Biochemist: The target is an anti-sigma factor antagonist from Bacteria candidate phyla: MELQTVQTRGVTVVVLTGDLDLSAAEHIKHGLTGLILADCIEKGHSKVVVDLGAVPFIDSSGLAVLVAAMKQARATGGDLRLCALQDEVWSVLEMTGLTNHIVVHGDRQEALSSWE

The starting minibinder is: MFRDILKTARLLIDAPDPGAEEEVYLGERGIFLRHGLSEEEVRELMVRMVSFARVVKGILKDLNNN

Computed backbone of the complex, before any changes:
């Protein structure tokens, strides 16, 4: 599991590569928490897009990490949104009802445009 | 079989208590046996699905309570 970041137009884009499962959960949670804190200190809020285009699998540990990070970003006045979900990962989010709580876009450009 | 796993997991997420989870297991086990899983394999799969469903229930409860 790899985590890479790009800053663009006031948004932190986080690109994850690999399975978002129990083995990766602590590493990704730590990475996201640090990015959200840094954004809040520097910008006064944290706007995050997580690109899941290279993530073929997610389990309940991965879901919990994404939701926790989303709540942290929202507490800053920002948000954490998802993009580029592969079909199986999308099915998991849809089946769990999390698509009613987390904003999901088709690709990175759509997600970035959503913040105007 | 992936579709059947998702359906069963959704029913477990909607189950309000362990008794309802057991009813889901009893109702759904035949589907997985017909896929060629042994009774042991179905039991192991069900344990994993219940664990998954219970974590998701906690997440949803937290999100719905603000």
């Amino acid at each position: 599991m790899e985590l890479q970041t790009v800053q663009t137009r006031g948004v932190t884009v986080v690109v994850l590569t690999g399975d978002l499962d129990l083995s990766a959960a602590e590493h990704i949670k730590h990475g996201l928490t640090g990015l959200i804190l840094a954004d809040c200190i520097e910008k006064g809020h944290s706007k995050v897009v997580v690109d899941l285009g290279a993530v073929p699998f997610i389990d309940s540990s991965g879901l919990a990490v994404l939701v926790a990070a989303m709540k942290q970003a929202r507490a800053t006045g920002g948000d954490l949104r998802l993009c580029a979900l592969q079909d199986e990962v999308w099915s998991v989010l849809e089946m769990t009802g999390l698509t009613n709580h987390i904003v999901v876009h088709g690709d990175r450009q759509e997600a970035l445009s959503s913040w105007e | 079989m992936f579709r059947d796993i998702l359906k069963t997991a959704r029913l477990l997420i909607d189950a309000p208590d362990p008794g309802a989870e057991e009813e889901v297991y009893l109702g759904e086990r035949g589907i997985f046996l017909r896929h060629g899983l042994s009774e042991e394999e179905v039991r192991e799969l069900m344990v994993r699905m219940v664990s998954f469903a219970r974590v998701v229930k906690g997440i949803l409860k937290d999100l719905n309570n603000n």

All structures and binding effects here are computed predictions, with none measured in a laboratory.

Does changing the binder's R to V at position 10 and L to A at position 63 favour binding?

Structural biologist: It is predicted to disfavour binding, so the starting design remains our template. R10 lies against target M95 and hydrogen-bonds to its backbone, while binder L63 meets target V67 and H101. Shorter side chains probably give up these contacts, though the variant cannot be placed reliably.

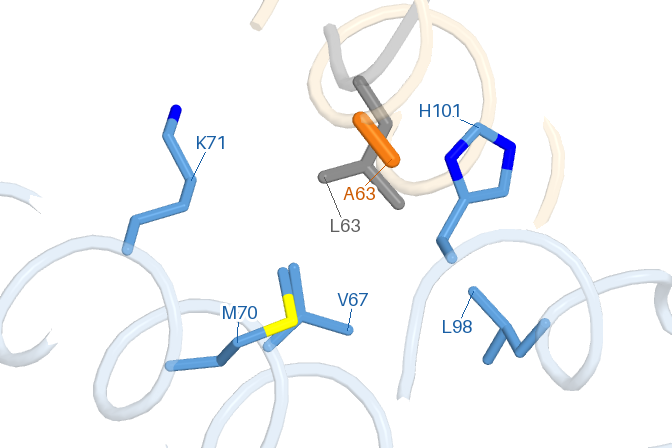
L to A at position 63, overlaid on the template's pose, with the old side chain gray, the new orange, and target V67, M70, K71, L98 and H101 blue. Only one of the repeated predictions is pictured each time, with dashes for its possible hydrogen bonds; the text counts only contacts that most of the models share.

Biochemist: In which direction does R to E at position 48 push binding?

Structural biologist: Sharply upward in the prediction, and this design becomes the template. The mutation reverses a charge on helix 3, but neither residue keeps contact with the target, so contacts do not explain the gain.

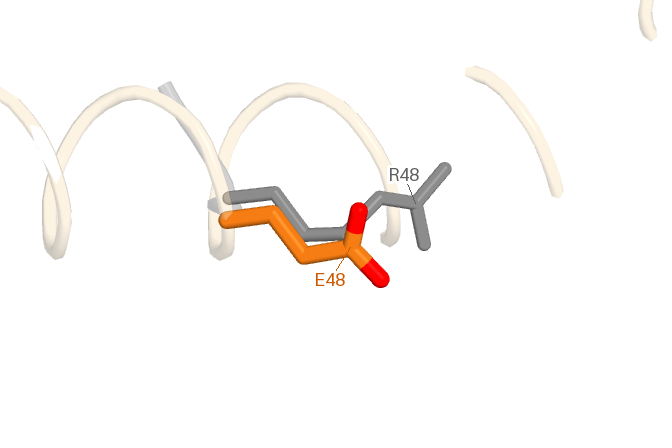
R to E at position 48, with no target residue nearby.

Biochemist: What is the effect of F to Y at position 2 with L to F at position 6?

Structural biologist: Negative, as modelled. In helix 1, F6 rests against target S91, V92 and M95, which L6 only grazes, but Y2 loses F2's contact with target E88. Elsewhere, binder L60 gains target L98 and binder F52 loses target D59. Neither mutation can be blamed alone.

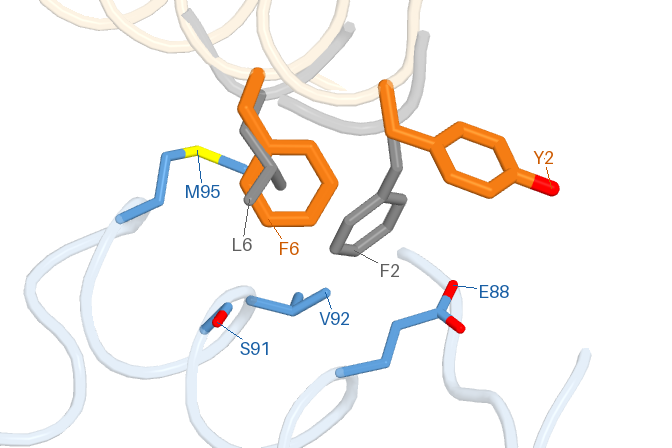
F to Y at position 2 and L to F at position 6, beside target E88, S91, V92 and M95.

Biochemist: Does the design with G to A at position 27 bind less well than the template?

Structural biologist: No, it is expected to bind about as well, and the template stays. This helix 2 position has no lasting target contact either way. Binder L6 settles against target M95, without evident benefit.

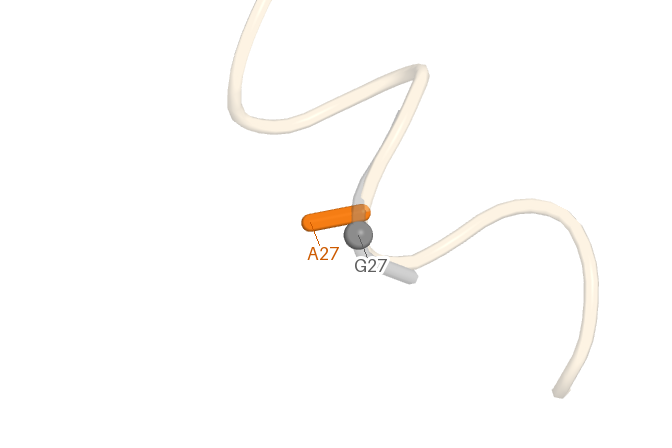
G to A at position 27, with no target residue in range.

Biochemist: How does L to E at position 6 with L to V at position 63 compare with the template in affinity?

Structural biologist: Its predicted affinity falls far short, and its placement is uncertain. Glutamate may put a charge beside the hydrophobic target residues V92 and M95, which L6 brushes. Valine may be too short to reach target V67 and H101 as leucine does.

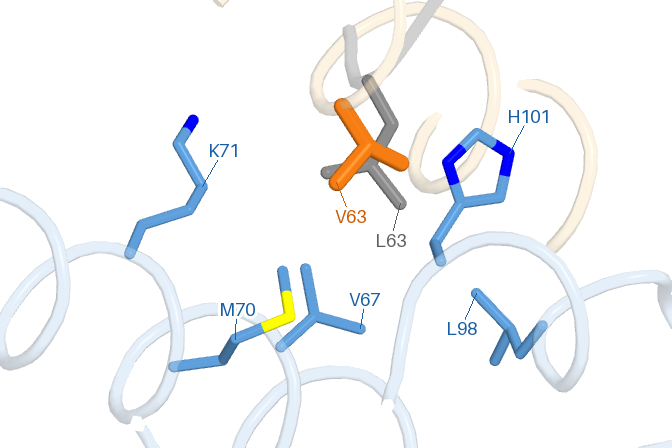
L to V at position 63, near target V67, K71 and H101.

Biochemist: Does R to Q at position 3 with E to Q at position 41 favour or disfavour binding?

Structural biologist: The pair favours predicted binding, and both mutations enter the template. Neither position holds the target before or after. Binder F2 gains contact with target S91, and binder L6 with target M95, so helix 1 may sit more snugly.

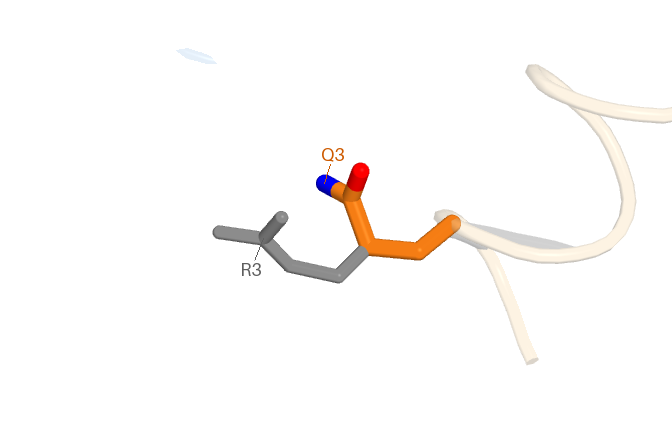
R to Q at position 3, with no target residue close by.

Biochemist: Which way do E to Q at position 22 and K to Y at position 61 push binding?

Structural biologist: Upward, by computation, and both are carried forward. Two charged side chains become neutral, but none of the old or new residues steadily touches the target, leaving the improvement unexplained.

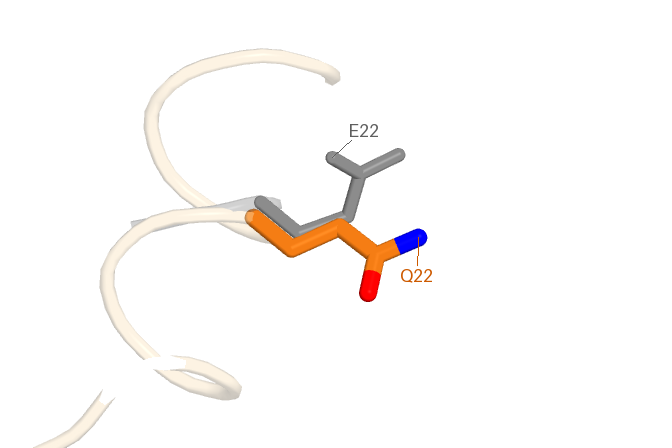
E to Q at position 22, with no target residue in view.

Biochemist: What is the effect of V to P at position 47?

Structural biologist: Negative, the prediction says. Neither residue engages the target. Proline lacks the backbone hydrogen-bond donor that a helix uses, so it may disturb helix 3, which supplies much of the interface.

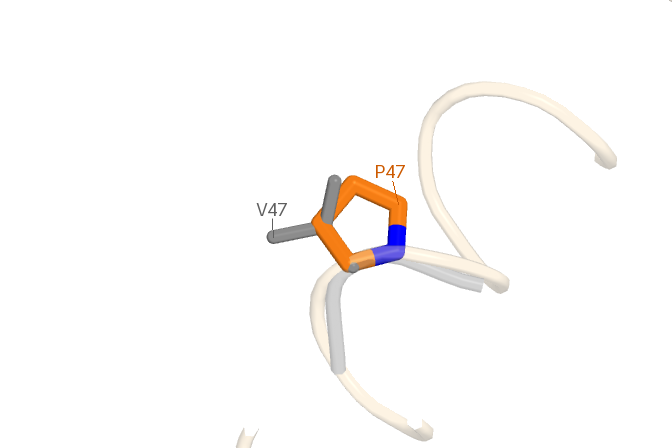
V to P at position 47, with no target residue nearby.

Biochemist: With I to A at position 59 and D to E at position 62, does the design bind less well?

Structural biologist: Yes, far less well as modelled, with no dependable bound arrangement. In the template, I59 covers target L63, A64 and V67, and D62 forms a salt bridge with target K71. Alanine probably leaves that hydrophobic patch underfilled, while glutamate keeps the charge but alters its reach.

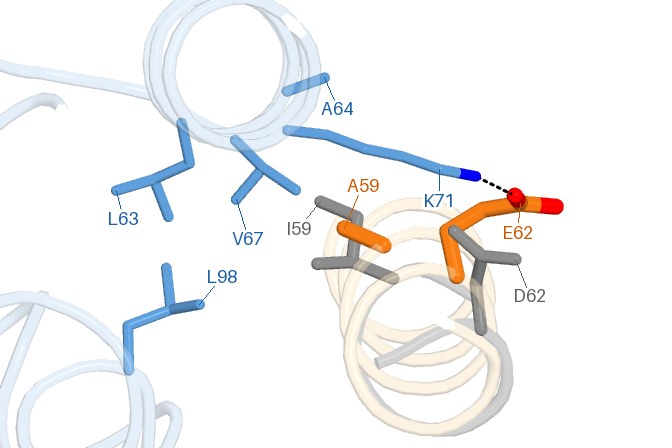
I to A at position 59 and D to E at position 62, beside target L63, A64, V67 and K71.

Biochemist: How does I to H at position 13 with V to N at position 55 compare with the template?

Structural biologist: It falls far below in computed affinity. H13 still meets target T96, and N55 keeps target S60, adding a hydrogen bond. Among other shifts, binder R10 trades its bond to the target's M95 backbone for a salt bridge with E94, and binder F52 loses M95. The new polar links apparently cannot make up for what is lost.

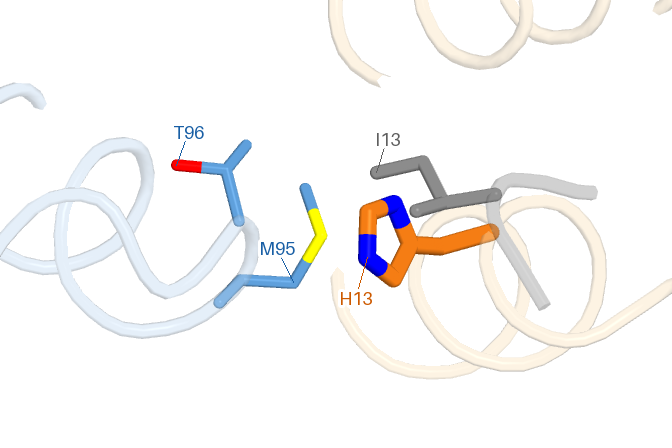
I to H at position 13, beside target M95 and T96.

Biochemist: Does I to V at position 59 favour or disfavour binding?

Structural biologist: It disfavours binding in the model. One carbon smaller, valine keeps target A64 and V67 but misses target L63. Binder D62 also loses its salt bridge to target K71, although binder L60 picks up target L98. This single mutation suggests that reach matters here.

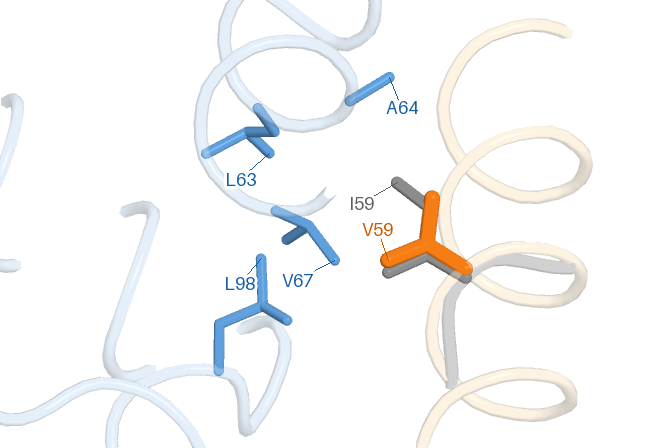
I to V at position 59, with target L63, A64, V67 and L98.

Biochemist: In which direction does L to H at position 63 move binding?

Structural biologist: Steeply downward, as predicted, and no trustworthy complex emerges. The template's leucine nestles against target V67, K71 and H101. A flat, more polar histidine ring presumably suits that site poorly.

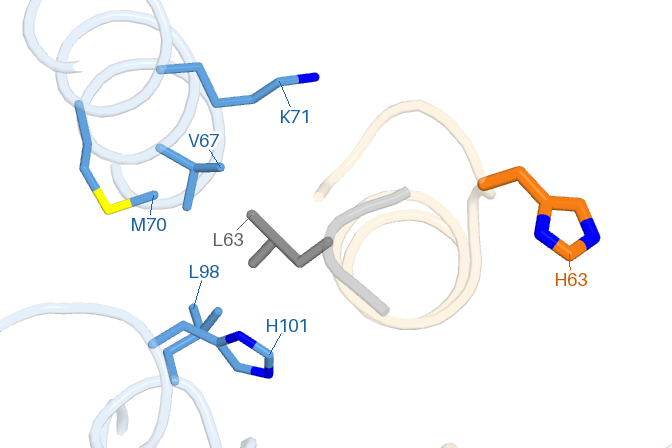
L to H at position 63, overlaid on the template's pose near target V67, K71 and H101.

Biochemist: What do I to N at position 13 and I to A at position 59 do to binding?

Structural biologist: The predicted effect is negative, and strongly so. I13 touches target T96, and I59 spans target L63, A64 and V67. The variant's contacts are uncertain, but removing hydrophobic bulk from both contacting helices is a plausible cause.

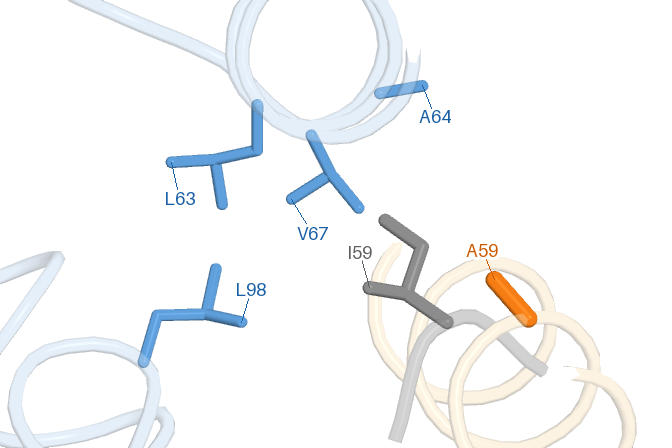
I to A at position 59, overlaid on the template's pose near target L63, A64, V67 and L98.

Biochemist: Does F to Y at position 2 with A to W at position 9 bind less well than the template?

Structural biologist: Yes, its expected binding is much weaker, with no convincing placement. F2 lies against target E88 and S91, and A9 against target M95. Tryptophan may crowd M95, but both designs carrying tyrosine's extra hydroxyl at position 2 do worse, so either mutation could contribute.

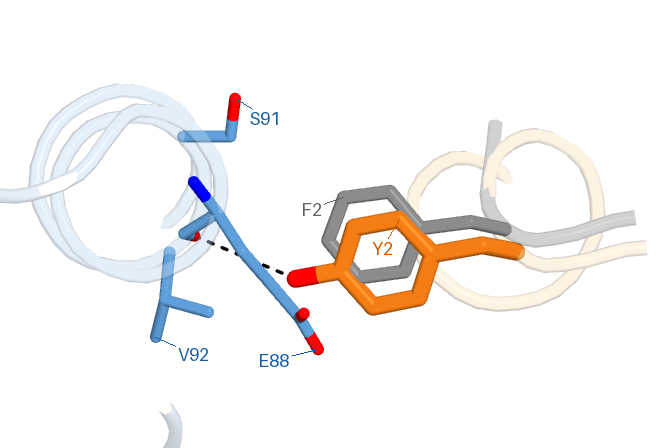
F to Y at position 2, beside target E88, S91 and V92.

Biochemist: How does E to R at position 28 with I to V at position 31 compare in affinity?

Structural biologist: It closely matches the template in the prediction and is not kept. Both positions lie in helix 2, without stable target contacts before or after, which may explain the tolerance.

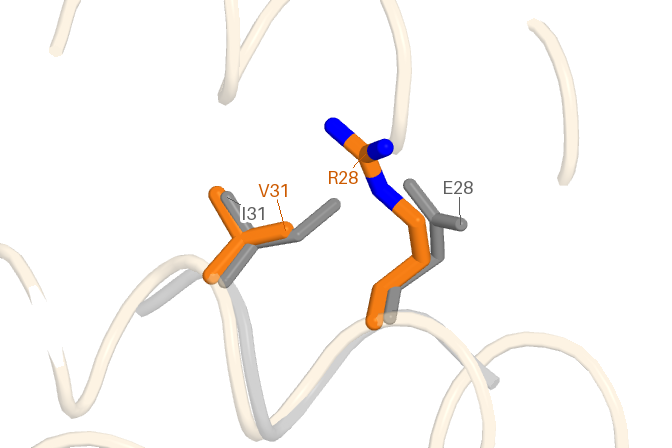
E to R at position 28 and I to V at position 31, with no target residue in range.

Biochemist: Do A to M at position 9 and V to I at position 55 favour binding?

Structural biologist: Together they are computed to disfavour it. Position 9 still touches target M95, and position 55 target S60. The extra bulk finds no new partners, and the contacts offer no clear reason for the decline.

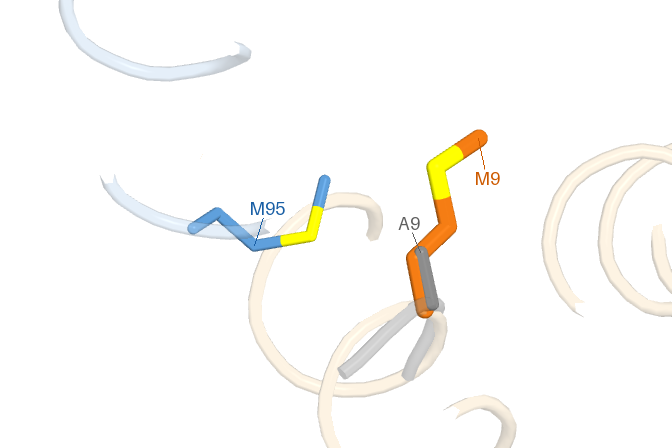
A to M at position 9, beside target M95.

Biochemist: Which way does I to M at position 59 push binding?

Structural biologist: Predicted binding stays about level, so the template keeps isoleucine. Methionine reaches the same target residues, L63, A64 and V67. Given the result with valine, sufficient hydrophobic reach seems to matter more than branching.

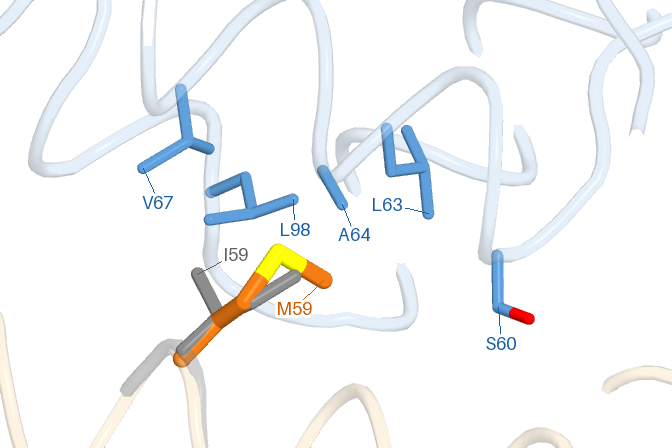
I to M at position 59, with target S60, L63, A64, V67 and L98.

Biochemist: What is the effect, of G to E at position 19 with K to A at position 57?

Structural biologist: Neutral, as modelled, and neither mutation is kept. Neither position has a persistent target partner in either design. Binder L60 gains target L98, but that contact also appears in poorer designs and seems insufficient to help.

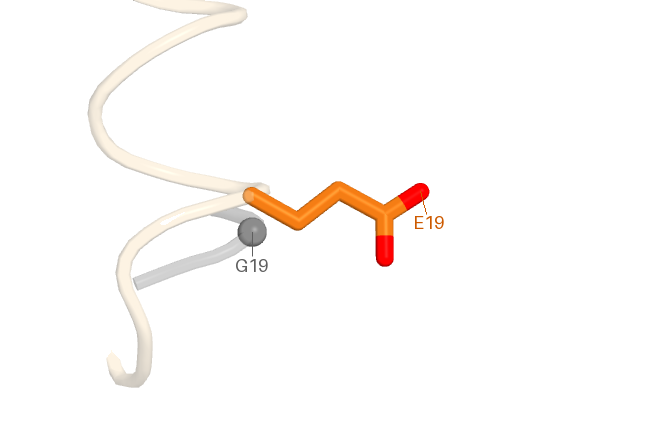
G to E at position 19, with no target residue close by.

Biochemist: Which design is best overall?

Structural biologist: The current template, whose predicted binding is far better than the starting design's: MFQDILKTARLLIDAPDPGAEQEVYLGERGIFLRHGLSEEQVRELMVEMVSFARVVKGILYDLNNN

It carries R to Q at position 3, E to Q at positions 22 and 41, R to E at position 48 and K to Y at position 61. Its interface is modelled with confidence, yet none of these residues steadily contacts the target.

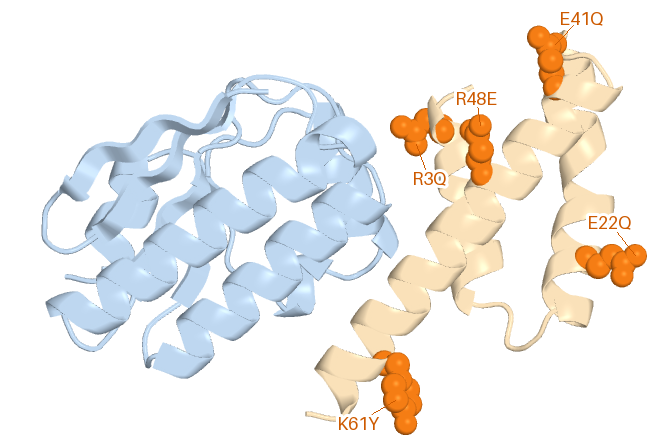
The final complex, with the target pale blue, the binder pale orange and the side chains that differ from the start as orange spheres.

Biochemist: What does this target want from a binder?

Structural biologist: The predictions favour a largely hydrophobic face built from helices 1 and 3. On helix 3, aromatic F52 spans target D59, S60, L63, V92, M95 and T96, with V55 on target S60 and V56 on target T96. Position 59 suits isoleucine or methionine, long enough to reach target L63, and position 63 suits leucine. Binder D62 adds a salt bridge to target K71, and N64 a hydrogen bond to target H101. F52, V56 and N64 are never varied, so their roles rest on contacts alone.

On helix 1, the predictions favour F2 against target E88 and S91, and L6, a small A9 and I13 along target V92, M95 and T96, with R10 bonding to the M95 backbone. These preferences are less certain because they come from paired mutations.

The predictions argue against shortening positions 59 and 63, making the hydrophobic face polar, enlarging position 9 or putting proline in helix 3. They favour preserving that face and exploring charged positions outside it, where all the gains here arise.